The target is an ankyrin repeat domain-containing protein from the Bacteroidota/Chlorobiota group: MKFKFALHLLLVFTLFLFDHGFTQDNINNDSLVESFVNDNNTNKIDSLIRVNGINKTYFNNSHTLLTLAISNSNLNLVKYLVEKVANVNIVLNTFTPLIQCAIYDKNTIAEYLLTHGAIVDGYNIHLWLWKSPLCKTSRNYSD

The starting design is a 72-residue minibinder: MSEFQQKLENLAREAFGVLAEQLESGDGSPEHLRRLEKDFEEFIEIFQKADRTGDEEDLERLAEFLERIKRR

The predicted pose of the binder on its target:
């Protein structure tokens, strides 16, 4: 009797998790999305763009596909997403893609974004003032 | 992203927001800008070390930095 009751609770709990979007969460799972970016899985990335839109946010509104590509240092994927009209000036909890490049020291990607519509505005002034190697690189492009 | 990395990014976004607000609200004096430049350099150094090490001590150092800049 006790083991049968425990088995029924487990089955109800697993059916509850399954019914409440466990299957749907697989396509929108943040770790899975990040893995597609890290693996450069273009087919899955295209599917995400089609289903969710290119500017869908992940990790509690902290990332898009573009910013995940920046974190992975994947310049080719960054170019691909920008060509598909990813928002290069999106603000995600105070960070822009350009600010993220500065903080994570992604000089080559910062160069690309600056030549493809990234705005040097009030937030980007911080990049010019802190004189890190990346900040100096960003200033050179604005000159 | 790991739980550590998410905490680190949350602290970093808050610290950056405080520094950005101080830059925008300041008088633009050379002294003010120089102080902010040092603060941004310190922020980046602390962040990049925490990102590199994954150590809770380095995460705490960023939290302490945040509290210091908020008091101004």
């Amino acid at each position: 009797m006790k083991f049968k009751f425990a088995l029924h609770l487990l089955l109800v709990f697993t059916l509850f998790l399954f019914d409440h979007g466990f299957t749907q969460d697989n396509i929108n799972n943040d770790s899975l999305v990040e893995s597609f970016v890290n693996d450069n899985n273009t087919n899955k990335i295209d599917s995400l763009i089609r289903v969710n839109g290119i500017n869908k946010t992940y990790f509690n509104n902290s990332h898009t596909l573009l910013t995940l590509a920046i974190s992975n240092s994947n310049l080719n994927l960054v170019k691909y997403l920008v060509e598909k009209v990813a928002n290069v000036n999106i603000v995600l909890n105070t960070f822009t893609p350009l600010i993220q490049c500065a903080i994570y020291d992604k000089n080559t990607i910062a160069e690309y974004l600056l030549t493809h519509g990234a705005i040097v505005d009030g937030y980007n002034i911080h990049l010019w003032l802190w004189k890190s190697p990346l900040c100096k690189t960003s200033r050179n492009y604005s000159d | 992203m790991s739980e550590f990395q998410q905490k680190l990014e949350n602290l970093a976004r808050e610290a950056f927001g405080v520094l950005a607000e101080q830059l925008e609200s300041g008088d633009g004096s050379p002294e003010h800008l120089r102080r902010l430049e040092k603060d941004f350099e310190e922020f980046i150094e602390i962040f990049q070390k925490a990102d590199r090490t994954g150590d809770e001590e380095d995460l705490e150092r960023l939290a302490e930095f945040l509290e210091r800049i908020k008091r101004r």

The site combines a largely hydrophobic patch on the target (Phe95, Ile99, Ile103, Tyr104, Ile125) with more polar loops around Ser62, His63 and Asn93. The binder's first helix reaches both, while its second lies against Ile103 and Tyr104. All structures and changes in binding here are computed, not measured. Edits always refer to the binder, and the starting design serves as the current lead until a variant beats it.

With p.Arg13Phe + p.Glu41Arg, predicted binding worsens sharply. Arg13 hydrogen-bonds to the target backbone at Ser62 and Leu92, which phenylalanine cannot do, and Glu41 grazes the target's Lys131, where arginine would bring like charges together. The variant has no reliable pose, so either could be responsible.

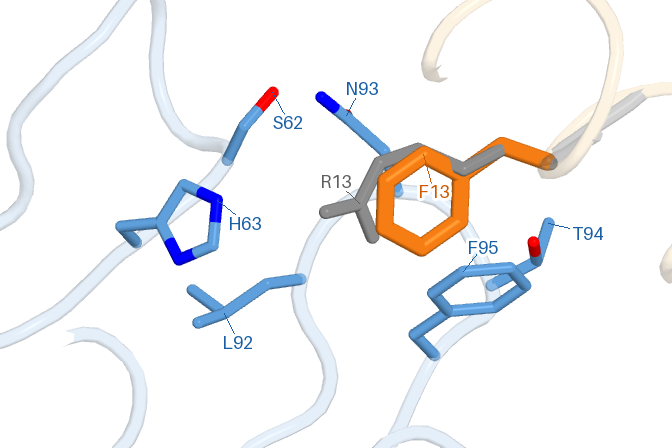
The p.Arg13Phe edit is overlaid on the earlier pose near Ser62, Leu92 and Phe95, with the old side chain gray, the new one orange and target residues blue. Dashes in these pictures mark polar contacts in a single prediction; the text counts only contacts that most of the models share.

Following p.Glu9Asn + p.Ala20Gly, the modelled complex is much less stable, and the binder's placement is uncertain. Glu9 hydrogen-bonds to the target's His63 and Tyr104, which a shorter, neutral asparagine may not manage. Ala20 has no steady contact, but glycine could weaken its helix.

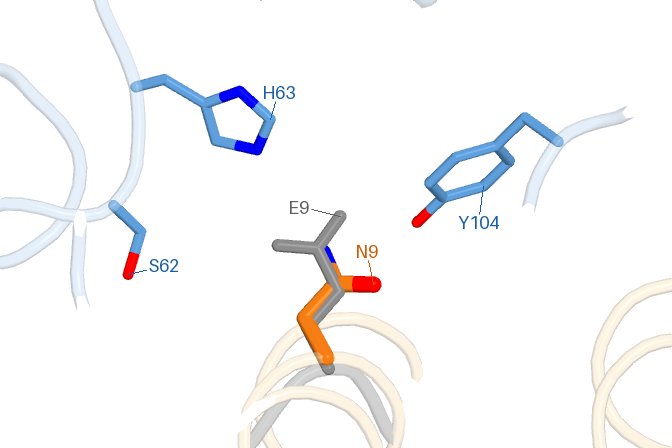
The p.Glu9Asn edit is overlaid on the earlier pose beside Ser62, His63 and Tyr104.

After p.Glu37Tyr + p.Ile44Phe, predicted affinity is lower. In the second helix, Glu37 only brushes the target's Trp130 and Lys131, while Ile44 rests on Ile103. The rings may be hard to accommodate, though no dependable pose shows where they go.

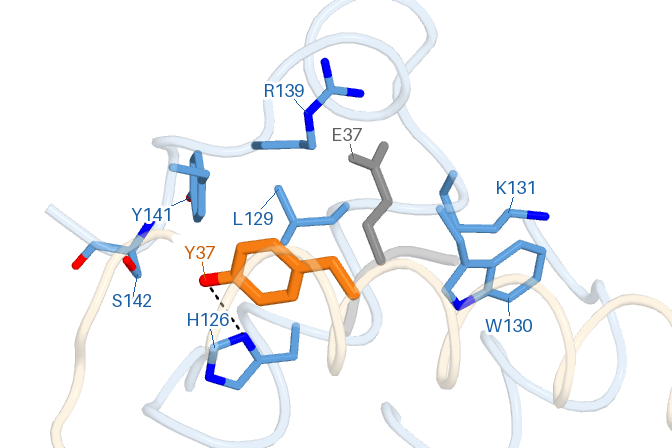
The p.Glu37Tyr edit is shown with the target's Leu129, Trp130 and Lys131.

The p.Arg13Ala + p.Glu41Arg change seems to hurt predicted binding badly, leaving the docking unresolved. Alanine gives up Arg13's side-chain hydrogen bonds and most of the bulk it lays against the target's Ser62, Asn93 and Phe95. Arg41 is present again, however, and may be the shared liability.

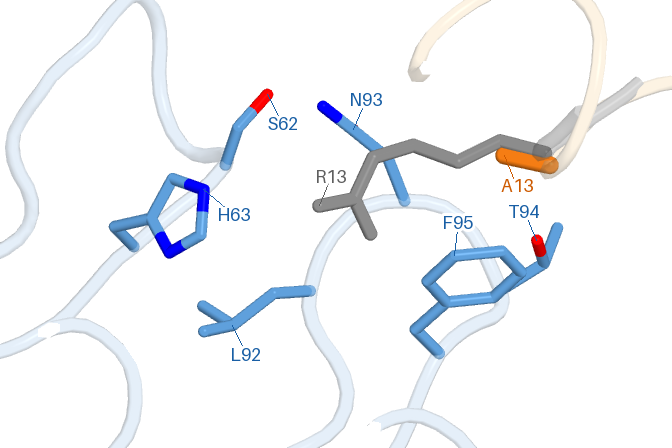
The p.Arg13Ala edit is overlaid on the earlier pose near Ser62, Asn93 and Phe95.

For p.Phe40Leu + p.Glu41Trp + p.Asp51Val, the computed verdict is worse binding. Each new side chain finds a target partner where the old had little or none: Leu40 meets Trp128, Trp41 meets Pro133 and Val51 meets Tyr104. The binder's Leu36 also reaches Trp128, but its Phe43 and Ile44 leave Ile103. I suspect the peripheral gains cannot repay that central loss.

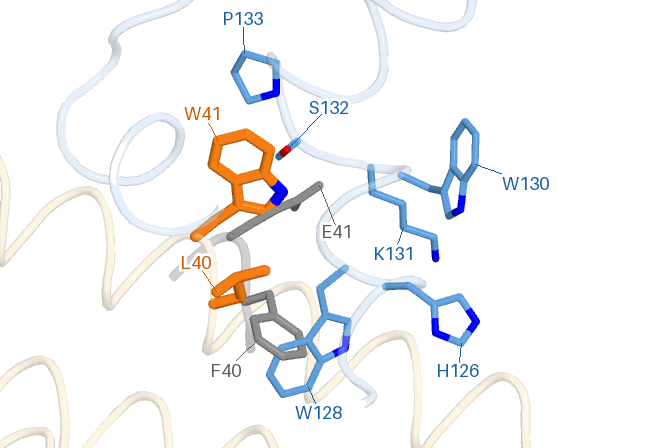
The p.Glu41Trp and p.Phe40Leu edits are shown with the target's Trp128, Lys131 and Pro133.

Following p.Met1Lys + p.Glu37Val + p.Ile44Trp, the complex is predicted to be far less stable, with no well-defined arrangement. Met1 lies on the target's Phe59 and His63, where lysine would introduce a charge. Valine removes the acid near Lys131, and tryptophan may crowd Ile103.

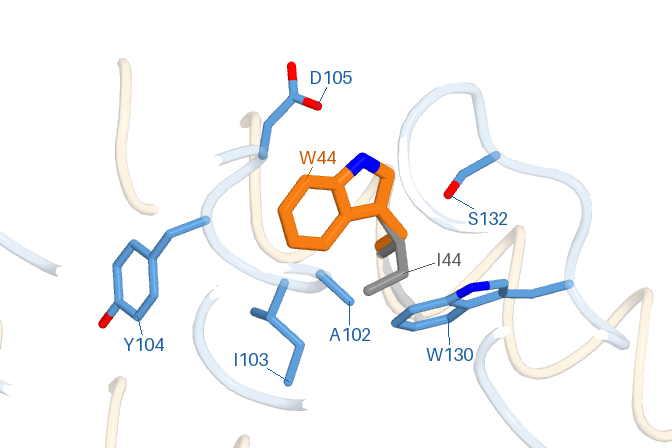
The p.Ile44Trp edit is overlaid on the earlier pose beside Ala102, Ile103 and Tyr104.

After p.Glu9Gln + p.Ala20Gln + p.Ile44Met, expected affinity is much lower and the pose doubtful. Glutamine keeps Glu9's length, so the charge may matter to the target's His63 and Tyr104. But Gln20 adds bulk and Met44 replaces a branched contact on Ile103 with a flexible one, confounding that reading.

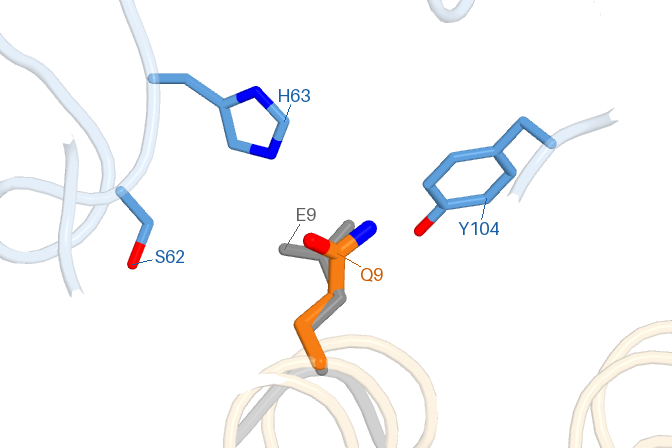
The p.Glu9Gln edit is overlaid on the earlier pose next to Ser62, His63 and Tyr104.

The p.Glu9Asn + p.Phe16Tyr change appears very damaging to predicted binding. Again the Glu9 carboxylate goes, and tyrosine adds a hydroxyl where Phe16 sits on the target's Phe95 and Ile99. Burying that group could be costly, but the model settles on no clear placement.

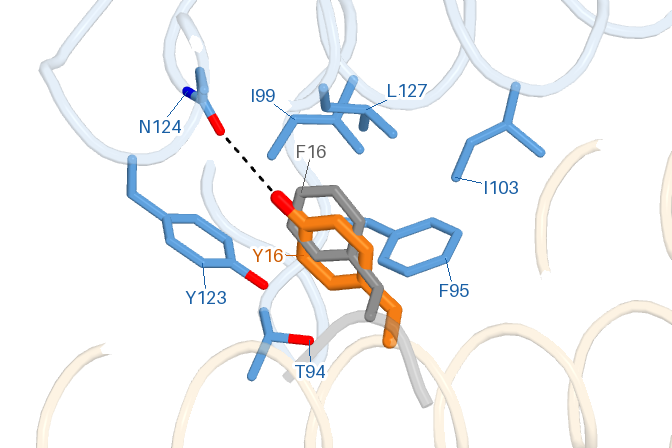
The p.Phe16Tyr edit is shown among the target's Phe95, Ile99 and Ile103.

With p.Glu37Ile + p.Glu41Trp, computed binding worsens greatly, and no trustworthy pose emerges. Both glutamates only skim the target near Lys131, so their contacts explain little. Losing their charge, or exposing hydrophobic replacements to solvent, may be the cost.

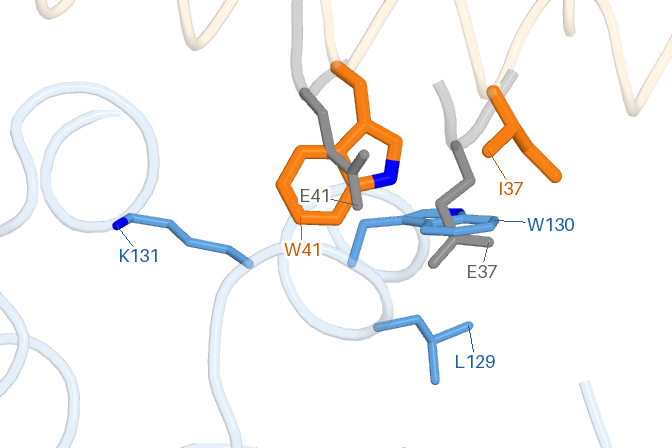
The p.Glu37Ile and p.Glu41Trp edits are shown beside Leu129, Trp130 and Lys131.

Following p.Met1Tyr + p.Leu23Val, the modelled complex is less stable and its geometry uncertain. A rigid tyrosine may fit the target's Phe59 and His63 less well than methionine, and valine may fall short of Ile125, which Leu23 reaches.

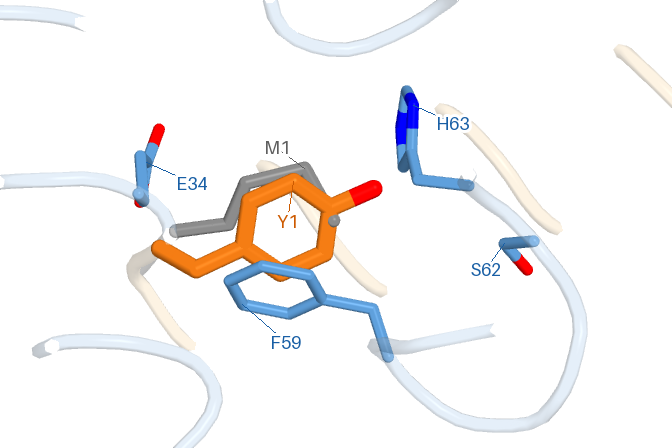
The p.Met1Tyr edit is overlaid on the earlier pose near Glu34, Phe59 and His63.

After p.Gln5Phe + p.Gln48Lys, predicted affinity is far lower, without a credible pose. Phenylalanine replaces a polar side chain just touching the target's Tyr104. Gln48 hydrogen-bonds to the backbone of Ile103, and lysine, although also a donor, may not reproduce that geometry.

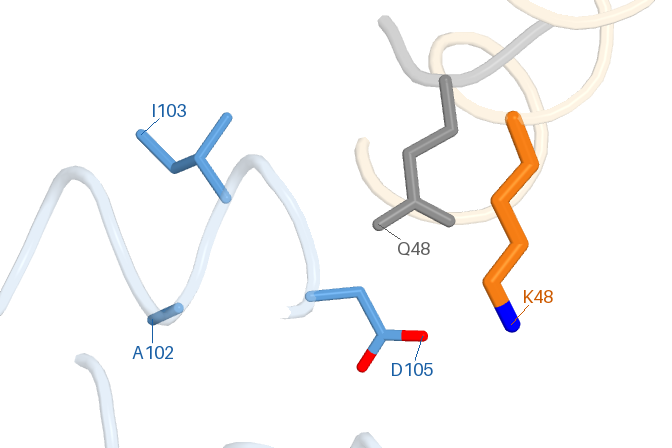
The p.Gln48Lys edit is overlaid on the earlier pose beside Ala102, Ile103 and Asp105.

The p.Ala12Leu + p.Glu24Ile change seems to hurt modelled binding severely, and the binder is not placed reliably. Ala12 grazes the target's Phe95 and Glu24 its Tyr123. Such light contacts explain little, though leucine may need more room than position 12 offers.

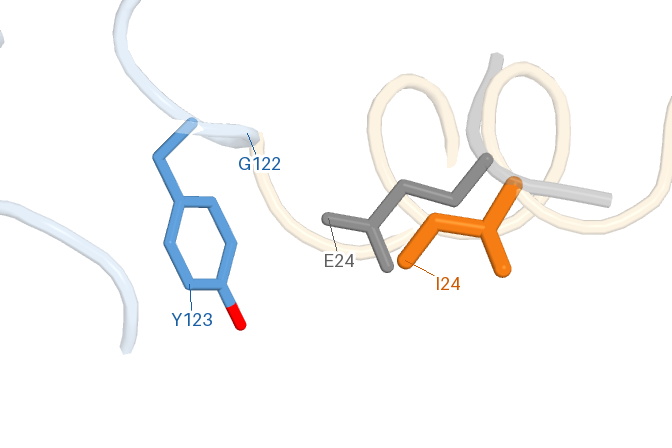
The p.Glu24Ile edit is overlaid on the earlier pose near Gly122 and Tyr123.

For p.Arg13Phe + p.Ala20Arg + p.Gln48Arg, the verdict is improved predicted binding, and this variant becomes the current lead. Phe13 loses the arginine's hydrogen bonds but still covers the target's Ser62, Asn93 and Phe95. Arg20 lightly touches Thr94, Ile99, Asp121 and Ile125. Arg48 extends Gln48's bond with Ile103 to the backbones of Ala102 and Leu134, and lies against Asp105 and Leu134; guanidinium is well suited to gathering backbone carbonyls.

Elsewhere, the binder's Glu9 settles against His63, Leu36 against Trp128 and Phe40 against Ile125, while Ile44 leaves Ile103. No single edit can claim the gain, but Phe13 is evidently tolerated here, which casts more suspicion on its earlier partner, Arg41.

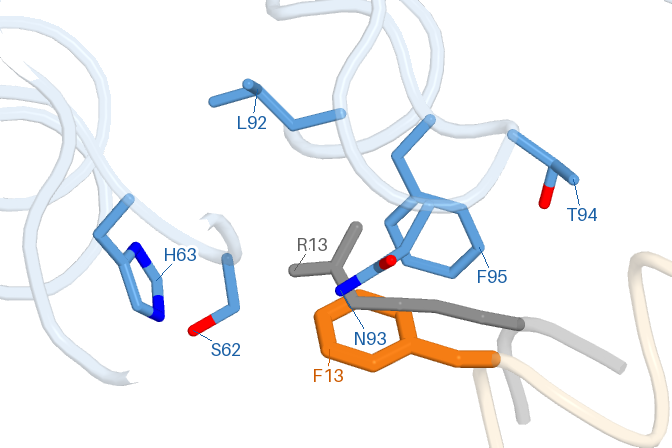
The p.Arg13Phe edit is shown with the target's Ser62, Asn93 and Phe95.

Following p.Ala12Gly + p.Glu41Arg, the predicted complex is much less stable than the new lead's, and poorly defined. Glycine removes the methyl near the target's Phe95 and may loosen the helix. Glu41 now skirts Ser132, Pro133 and Leu134, and arginine there again accompanies a large loss.

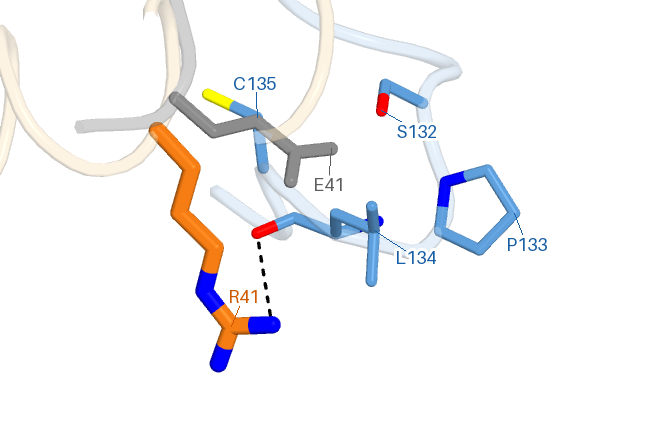
The p.Glu41Arg edit is shown beside the target's Ser132, Pro133 and Leu134.

After p.Ala12Ser + p.Phe47Met, computed affinity is far lower, with no convincing pose. Serine puts a hydroxyl near the target's Phe95, while methionine removes the ring that Phe47 presents to Ile103 and Tyr104. Either could disturb the hydrophobic patch.

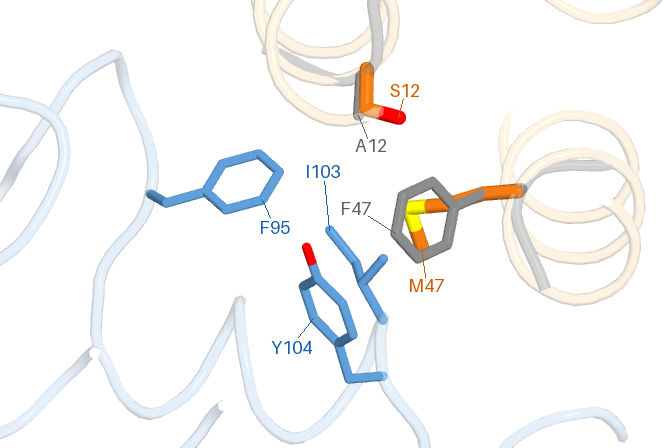
The p.Phe47Met and p.Ala12Ser edits are overlaid on the earlier pose by Phe95, Ile103 and Tyr104.

The p.Met1Ile + p.Leu23Phe + p.Arg48Met change seems to hurt predicted binding greatly, leaving the pose in doubt. Methionine cannot make Arg48's hydrogen bonds to the target backbone, a plausible cause. The other edits reshape Met1's contact with Phe59 and His63, and Leu23's with Ile125 and Trp128.

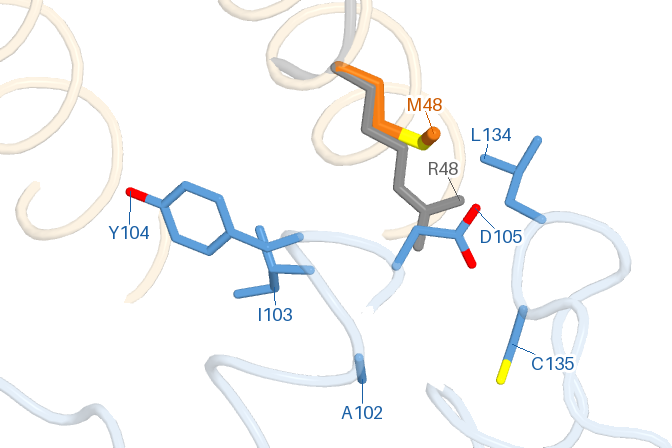
The p.Arg48Met edit is overlaid on the earlier pose near Ala102, Ile103, Asp105 and Leu134.

With p.Leu33Arg + p.Asp51Tyr, predicted binding improves, and both edits join the current lead. Tyr51 lies against the target's Tyr104, which Asp51 hardly reached, and Arg48 gains a salt bridge to Asp105. Arg33 gives up Leu33's contact with Trp128 and merely brushes Leu127; the binder's Leu36 also leaves Trp128, and Ile44 leaves Leu129. The aromatic pairing and salt bridge may outweigh these losses, though the edits are not tested apart.

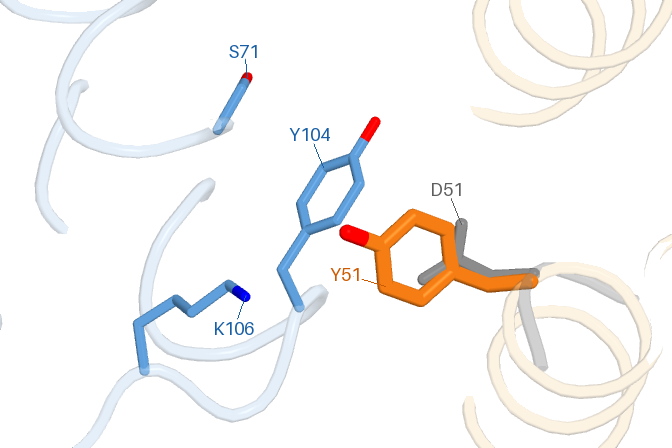
The p.Asp51Tyr edit is shown with the target's Ser71, Tyr104 and Lys106.

Following p.Met1Phe + p.Leu23Tyr + p.Phe43Met, the modelled complex is far less stable. Phe1 keeps the backbone bond to the target's Glu34 and covers Glu34 and His63 as well as Phe59, while position 23 shifts from Asn124 to Ile125. The binder's Gln5 and Glu9 gain contacts with Tyr104. However, Met43 loses Phe43's hold on Ile103, and Phe16 lets go of it too. Uncovering Ile103 again looks like the costly step.

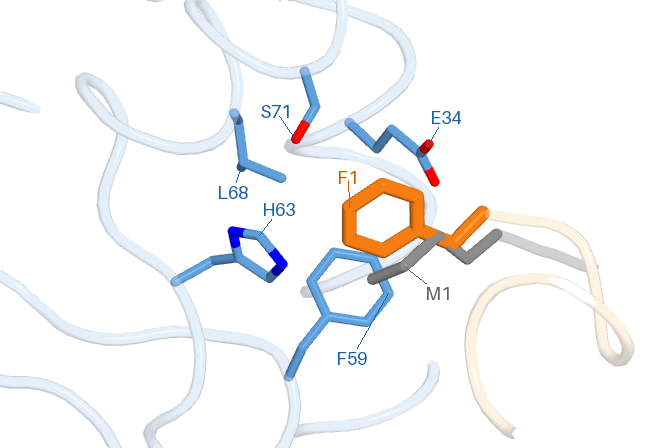
The p.Met1Phe edit is shown with the target's Glu34, Phe59 and His63.

After p.Ile44Val + p.Gly54Lys, predicted affinity is higher, and the variant becomes the current lead. Ile44 touches both Ile103 and Leu134 in the preceding lead; the smaller valine keeps only Leu134. Loop position 54 has no steady target contact before or after. The binder's Gln5 gains a hydrogen bond to Tyr104 and Phe16 reaches Thr94, suggesting a subtle reseating, although the edited residues' own contacts do not explain the gain.

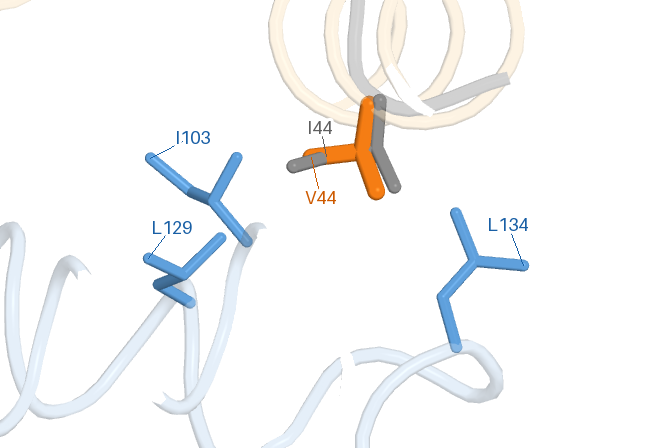
The p.Ile44Val edit is shown with the target's Ile103, Leu129 and Leu134.

This is the best design overall, carrying p.Arg13Phe + p.Ala20Arg + p.Leu33Arg + p.Ile44Val + p.Gln48Arg + p.Asp51Tyr + p.Gly54Lys. It is predicted to bind far better than the start, with a confidently modelled interface: MSEFQQKLENLAFEAFGVLREQLESGDGSPEHRRRLEKDFEEFVEIFRKAYRTKDEEDLERLAEFLERIKRR

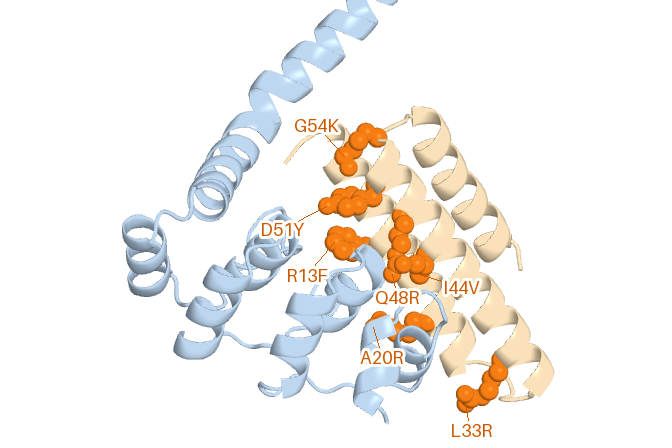
The final complex is shown with the target pale blue, the binder pale orange and side chains that differ from the start as orange spheres.

The predictions favor an aromatic binder face over the target's hydrophobic patch: Phe13 on Phe95 and the neighboring loops, Phe16 across Phe95, Ile99, Ile103 and Ile125, Phe43 and Phe47 on Ile103, Phe47 and Tyr51 on Tyr104, and Phe40 on Trp128. Around it they favor Met1 against Phe59 and His63, an acidic Glu9 bonding to His63 and Tyr104, and a polar Gln5 at Tyr104. The long Arg20 lies along Thr94 and Ile125, Arg48 bonds to the backbone of Ala102 and Ile103, and a compact Val44 meets Leu134.

They disfavor trading aromatic cover of Ile103 for peripheral contacts, neutralizing Glu9, enlarging position 44, or replacing Ala12, Glu37 or Glu41, light as those residues' contacts are. Because every variant combines edits, these preferences remain inferences about individual positions.